Shaping a minibinder against a bacterial methyltransferase

The target is a bacterial methyltransferase, or possibly one domain of it. Its site combines helices and loops, with nonpolar patches among charged side chains. Our starting binder has two helices and 63 residues.

Target sequence: MGSDSLYQAIWAVVATVPPGWVTTYGEVARRLERCGSRQVGYALSALEAGSDIPWHRVVNRLGEISPRSQGDDHHQRERLEEEGVLFDGRGRIDLERYRWELGWESGRGERR

Starting binder: QNELRRAMRAFLKLNKEFMKAMRRGRGSPEDRKRRRRFYARFRRLRKILMRLIRREEARRRRR

Co-folded model of the target and the binder:
Amino acid sequence: MGSDSLYQAIWAVVATVPPGWVTTYGEVARRLERCGSRQVGYALSALEAGSDIPWHRVVNRLGEISPRSQGDDHHQRERLEEEGVLFDGRGRIDLERYRWELGWESGRGERR
Amino acid sequence: QNELRRAMRAFLKLNKEFMKAMRRGRGSPEDRKRRRRFYARFRRLRKILMRLIRREEARRRRR
């Protein structure tokens, strides 16, 4: 009951991340009352196969994709690369370049 | 809430339409204009969705 409402809110926040950008579990959690990074992970894991929610755009605070909670890590990386997100030699995403700031209205949409 | 779910679906549809359009073109003046229009629409819908999220959070807090 309450967790279903929280999951809906988490999914809605994640839905605001545009193609070519990423956010972190912590940033999503900070947009919601009584929500931690682990709950964001749980909500994304609860998505049904074929969901249109862009779970692939959520990465950890180091810019790393999850090796376990999403199953096939190769699949998440492929989706991000199709959107123009680059990974470095250690498999990390440069968050200063690609992080979408949830709740901000400053001139985003250009690469830095 | 029904409003939140509807807004989220509209937002996801916009995302899919943008990705399909971008697969066809790269870097032309028309592509840059289309990208700018997408982000303008995206920002407007995002404001609506964020407002609905905040309202849902306020309801959860008061219960």

Every structure and outcome here is computed, with binding judged from models of the complex and never measured. Mutations are always in the binder, and three-letter names refer to the target unless marked as the binder's. Each variant is compared with the current lead, initially the starting design.

Arginine 43, on the second helix, has no steady target contact. True or false: mutating it to lysine would improve binding? False; the two are predicted to tie. Lysine only grazes Trp100 and residues near the target's tail, probably too lightly to matter. The lead stands.

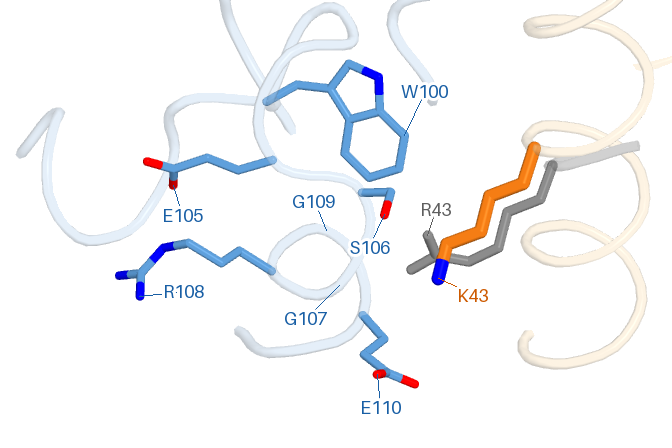
Arginine 43 to lysine near Trp100, Ser106 and Glu110, with the old side chain gray, the new one orange and target residues blue. These views use one predicted model apiece and draw its polar contacts as dashes; the text goes by what most predictions agree on, which may be fewer bonds.

What is the verdict on methionine 19 to arginine with isoleucine 53 to phenylalanine? The first-helix methionine rests on Pro19 and Glu83, the second-helix isoleucine on Ala12 and Val13. Very unfavorable: predicted binding is far weaker. The model cannot place this variant confidently, and either added charge or added bulk could be responsible.

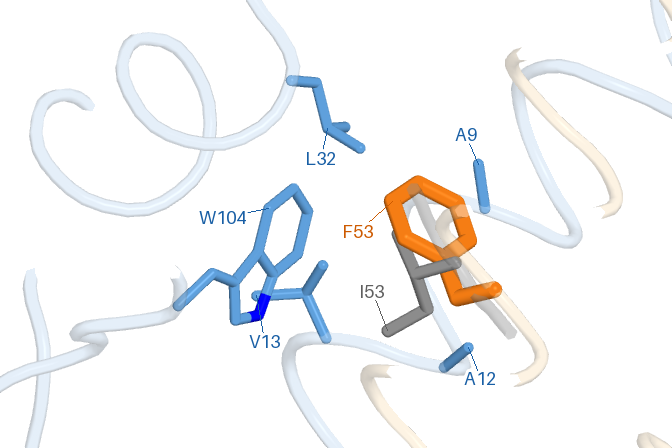
Isoleucine 53 to phenylalanine beside Ala12, Val13 and Leu32.

Now take methionine 50, which lacks a steady contact, to phenylalanine, and that same isoleucine 53 to valine. Which way does affinity move? Upward, in the prediction. Phenylalanine packs against Val13, Thr16, Leu102 and Trp104, while valine brushes Ala9, Ala12 and Leu32. The ring plausibly fills a nonpolar hollow, though the mutations share the credit. Both enter the current lead.

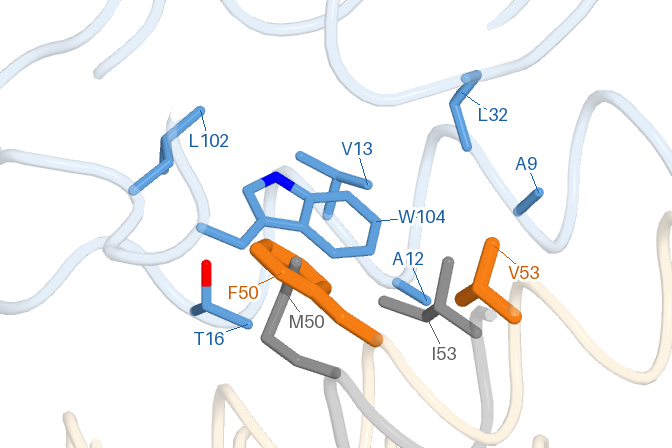
Methionine 50 to phenylalanine and isoleucine 53 to valine among Ala12, Val13, Thr16 and Leu102.

On the second helix, tyrosine 39 lies against Pro18, Trp21 and Trp100 and hydrogen-bonds to Trp21. Does tyrosine 39 to phenylalanine bind more or less avidly? Less avidly, the model says. The ring keeps Pro18 and Trp100 but loses Trp21, suggesting that the hydroxyl anchors it. The binder's Arg46 also loses a backbone hydrogen bond.

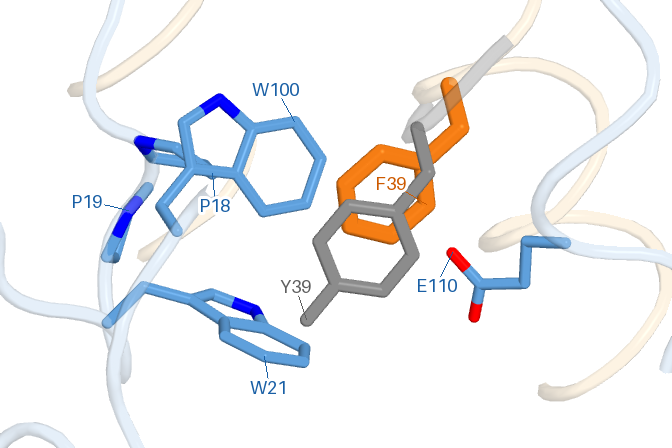
Tyrosine 39 to phenylalanine beside Pro18, Trp21 and Trp100.

True or false: phenylalanine 50 to leucine, replacing the ring on Val13, Thr16, Leu102 and Trp104, would outperform the current lead? False; it is expected to underperform. Leucine retains only Thr16. Although similarly nonpolar, it seems too small to span the hollow.

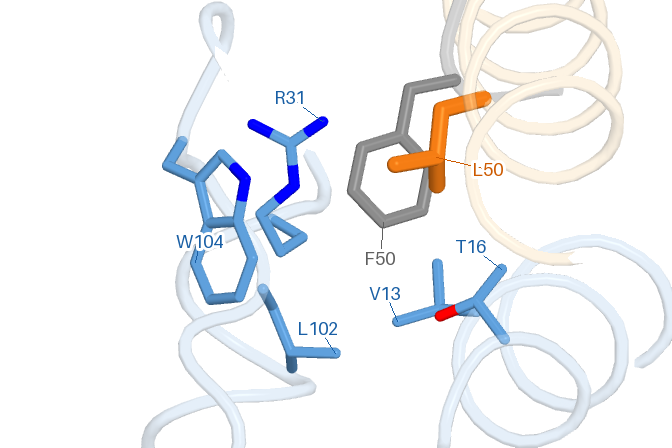
Phenylalanine 50 to leucine among Val13, Thr16, Leu102 and Trp104.

How should we judge changing that phenylalanine 50 to tyrosine, together with arginine 54, which leans on Trp104, to glutamate? Unfavorably: computed binding weakens. Tyrosine hydrogen-bonds to the Leu102 backbone and glutamate forms a salt bridge with Arg31, but the Val13 and Trp104 packing disappears, and the binder's Glu57 leaves Leu32 and Glu33. The new polar contacts apparently fail to repay those losses.

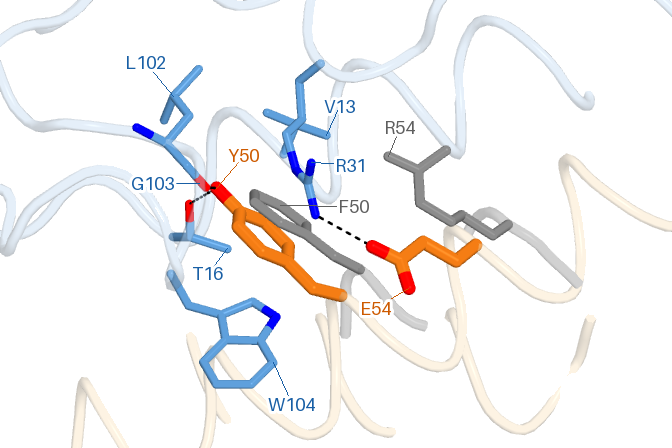
Phenylalanine 50 to tyrosine and arginine 54 to glutamate near Arg31, Leu102 and Trp104.

Midway along the second helix, arginine 46 packs on Thr16 and Trp100 and hydrogen-bonds to the Glu101 backbone. Where does arginine 46 to phenylalanine send affinity? Sharply downward, by prediction. No reliable binding arrangement emerges. A rigid ring with no hydrogen-bonding group may be a poor partner for exposed backbone.

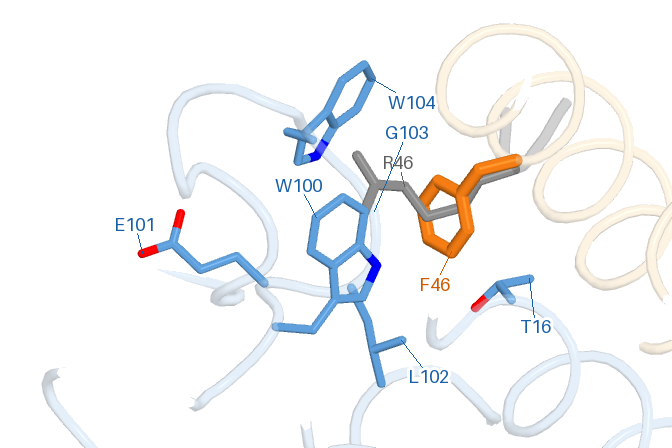
Arginine 46 to phenylalanine near Thr16, Trp100 and Glu101.

Is binding tighter or looser with arginine 5 to alanine plus tyrosine 39 to alanine? The first-helix arginine grazes Gln8, and the tyrosine holds Pro18, Trp21 and Trp100. Looser, as modelled. Neither alanine keeps a steady contact. The tyrosine is the likelier loss, since even removing its hydroxyl was costly.

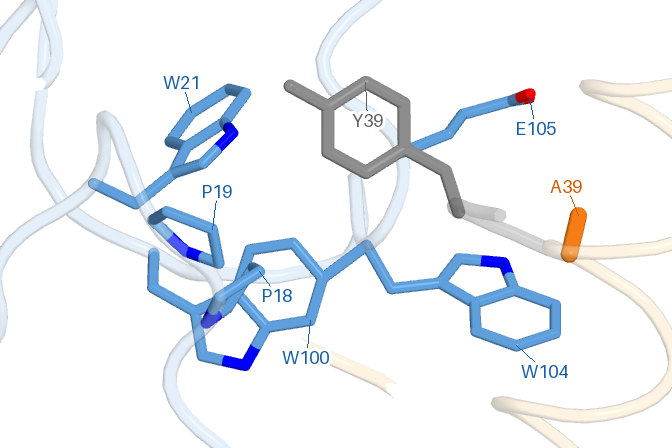
Tyrosine 39 to alanine beside Pro18, Trp21 and Trp100.

Phenylalanine 18, on the first helix, covers Pro18 and Pro19. True or false: mutating it to arginine would strengthen binding? False; the variant is predicted to fall far behind. Arginine retains only Pro19, and these nonpolar proline rings presumably offer its charge little compensation for lost water.

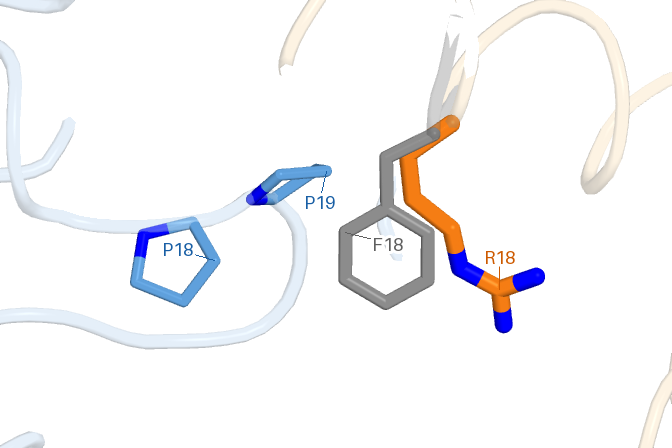
Phenylalanine 18 to arginine against Pro18 and Pro19.

What about arginine 46 to histidine, at the position touching Thr16, Trp100 and the Glu101 backbone? Indifferent: predicted binding hardly changes. Histidine keeps Thr16 and hydrogen-bonds to the Gly103 backbone instead. One backbone partner can apparently substitute for another. The lead keeps arginine.

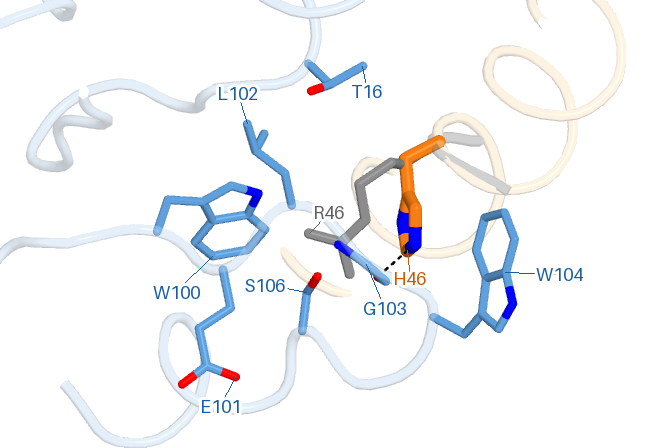
Arginine 46 to histidine near Thr16, Glu101 and Gly103.

Asparagine 15, on the first helix, hydrogen-bonds to Arg57 and the Ala15 backbone. In which direction does asparagine 15 to arginine shift affinity? Steeply downward, the calculation suggests. The binder's placement becomes uncertain. A long, positive side chain probably cannot reproduce the small amide's bonds and may repel Arg57.

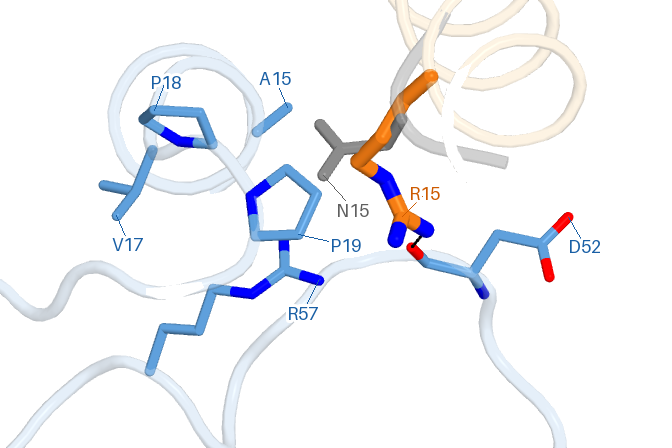
Asparagine 15 to arginine near Ala15, Pro19 and Arg57.

Would arginine 46 to glutamine, again facing Thr16, Trp100 and Glu101, bind more or less avidly? More avidly, according to the model. Glutamine retains Thr16 and the Glu101 backbone bond, and the binder's Phe42 gains Pro19. Hydrogen bonding seems to matter here more than charge, and a compact, flexible amide may supply it most comfortably. Glutamine joins the current lead.

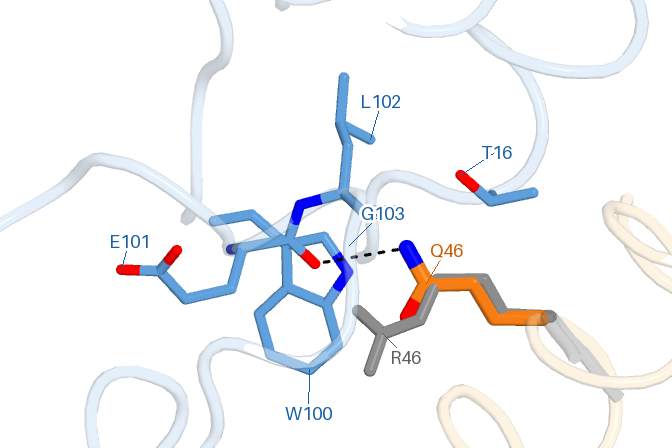
Arginine 46 to glutamine near Thr16, Trp100 and Glu101.

True or false: methionine 19 to leucine with tyrosine 39 to alanine would beat this lead? The methionine touches Pro19 and Glu83, the tyrosine Pro18, Trp21 and Trp100. False; weaker binding is predicted. Leucine preserves both contacts, whereas alanine barely reaches Trp100, so suspicion again falls on losing the tyrosine.

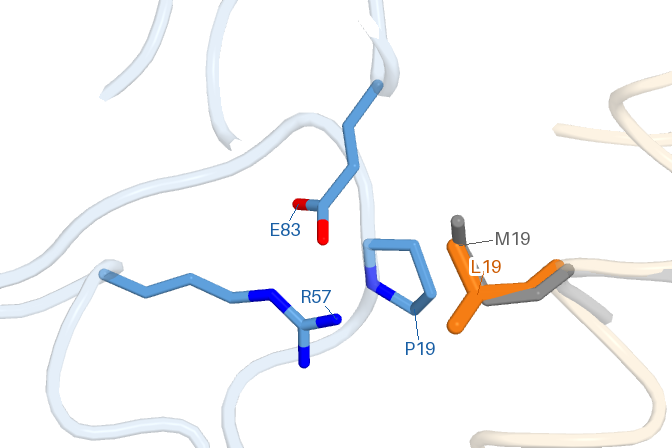
Methionine 19 to leucine near Pro19, Arg57 and Glu83.

In the current lead, phenylalanine 50 sits on Val13 and Leu102, and valine 53 brushes Leu32. What is the verdict on phenylalanine 50 to tyrosine with valine 53 to glutamine? No real change in computed binding. Both turn to Arg31, tyrosine packing against it and glutamine hydrogen-bonding to it. This may offset the lost nonpolar contacts, but neither mutation is kept.

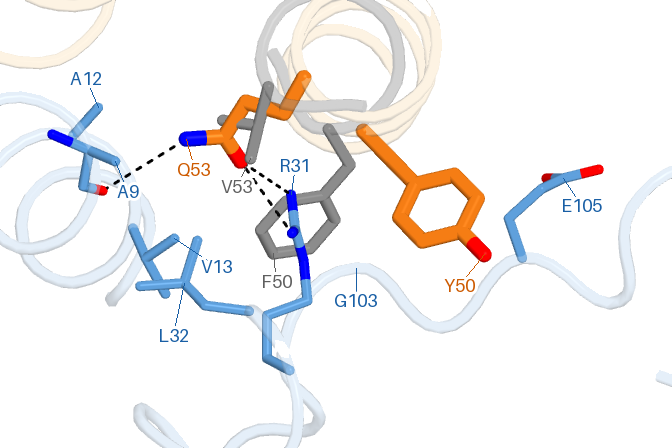
Phenylalanine 50 to tyrosine and valine 53 to glutamine near Val13, Arg31 and Leu32.

Return to the ring covering Pro18 and Pro19. Does phenylalanine 18 to methionine raise or lower affinity? It likely raises it, the model says. Methionine touches only Pro19, as arginine did, so contacts alone do not explain the gain. Perhaps a flexible, uncharged side chain settles more easily here. The current lead takes methionine.

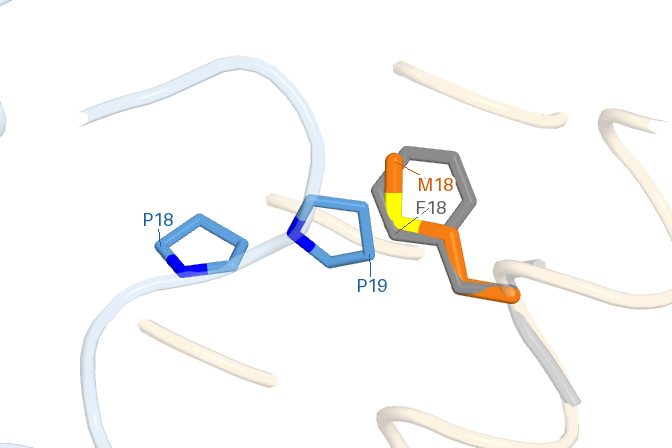
Phenylalanine 18 to methionine against Pro18 and Pro19.

Near the binder's end, arginine 60 packs against and hydrogen-bonds to Ser5. Is arginine 60 to lysine a more or less avid binder? Equally avid, by prediction. Lysine keeps the hydrogen bond and touches Met1, so either long, basic side chain appears adequate. Arginine stays.

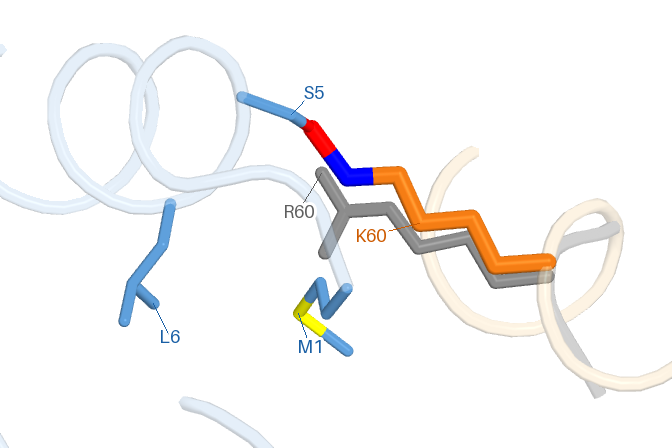
Arginine 60 to lysine near Met1, Ser5 and Leu6.

True or false: methionine 19 to leucine alone, on Pro19 and Glu83, would outperform the current lead? False; a tie is predicted. Leucine keeps both contacts, although the binder's Arg23 loses its salt bridge with Glu82. This supports blaming the tyrosine's removal in the earlier pairing. Methionine remains.

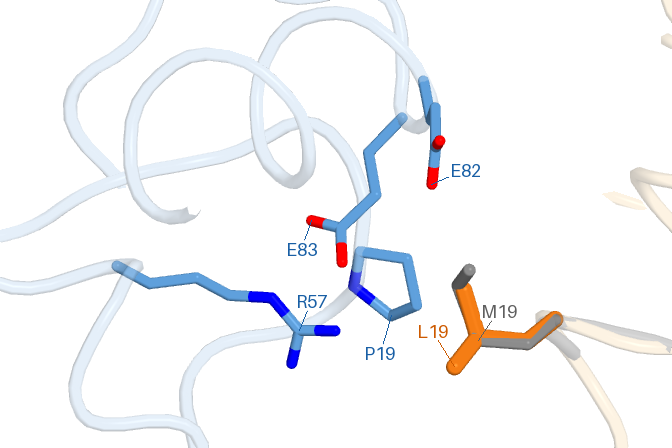
Methionine 19 to leucine near Pro19, Glu82 and Glu83.

And how does arginine 23 to tyrosine fare, replacing that first-helix salt bridge to Glu82? Very unfavorably: modelled binding is much weaker. Tyrosine scarcely touches Glu82, and the binder's Arg60 loses its bond to Ser5. The previous variant lost the bridge without penalty, so a ring poorly suited to this acidic edge may also contribute.

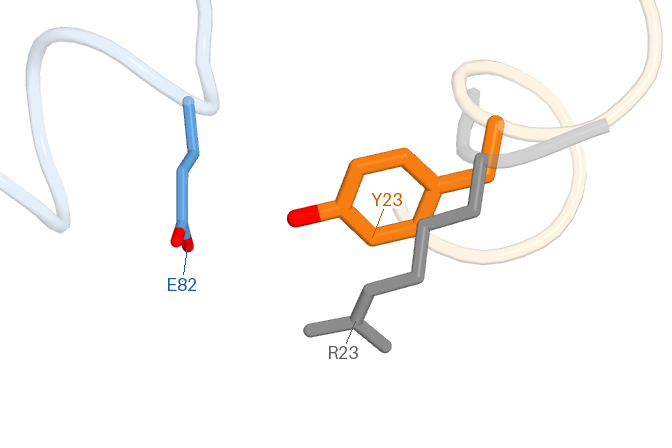
Arginine 23 to tyrosine beside Glu82.

The best design overall carries phenylalanine 18 to methionine, arginine 46 to glutamine, methionine 50 to phenylalanine and isoleucine 53 to valine. It is predicted to bind far better than the start, with a confidently modelled interface.

Final binder: QNELRRAMRAFLKLNKEMMKAMRRGRGSPEDRKRRRRFYARFRRLQKILFRLVRREEARRRRR

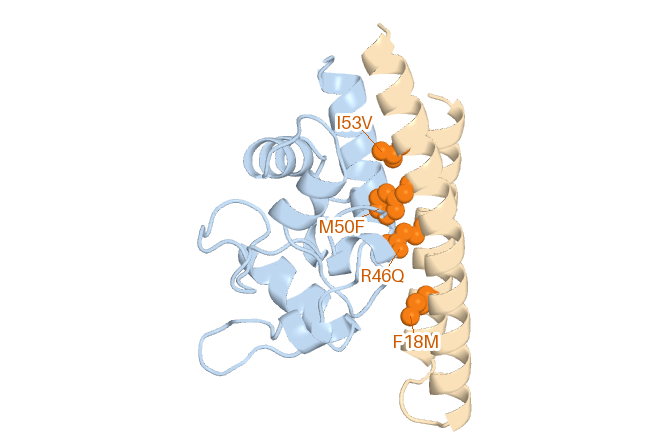
The final complex, with the target pale blue, the binder pale orange and side chains that differ from the start as orange spheres.

So what does this target want? On the binder's first helix, the predictions favor a small hydrogen-bonding amide at 15 facing Arg57, methionine at 18 and methionine or leucine at 19 against Pro19, and arginine at 23 near Glu82. Nonpolar residues at 4, 8, 11, 12, 42 and 49 supply further packing, though they were never varied.

On the second helix, they favor tyrosine at 39, with its hydroxyl reaching Trp21, and glutamine at 46, bonding to the backbone of the loop from Glu101 to Gly103. Position 50 suits an aromatic ring, with phenylalanine over Val13 and Leu102 accompanied by valine at 53. Positions 43 and 60 accept either arginine or lysine.

The predictions discourage arginine at 15 or 18, tyrosine at 23, phenylalanine at 46, and trimming the side chains at 39 or 50. A new hydrogen bond or salt bridge deserves caution whenever it comes at the expense of existing packing.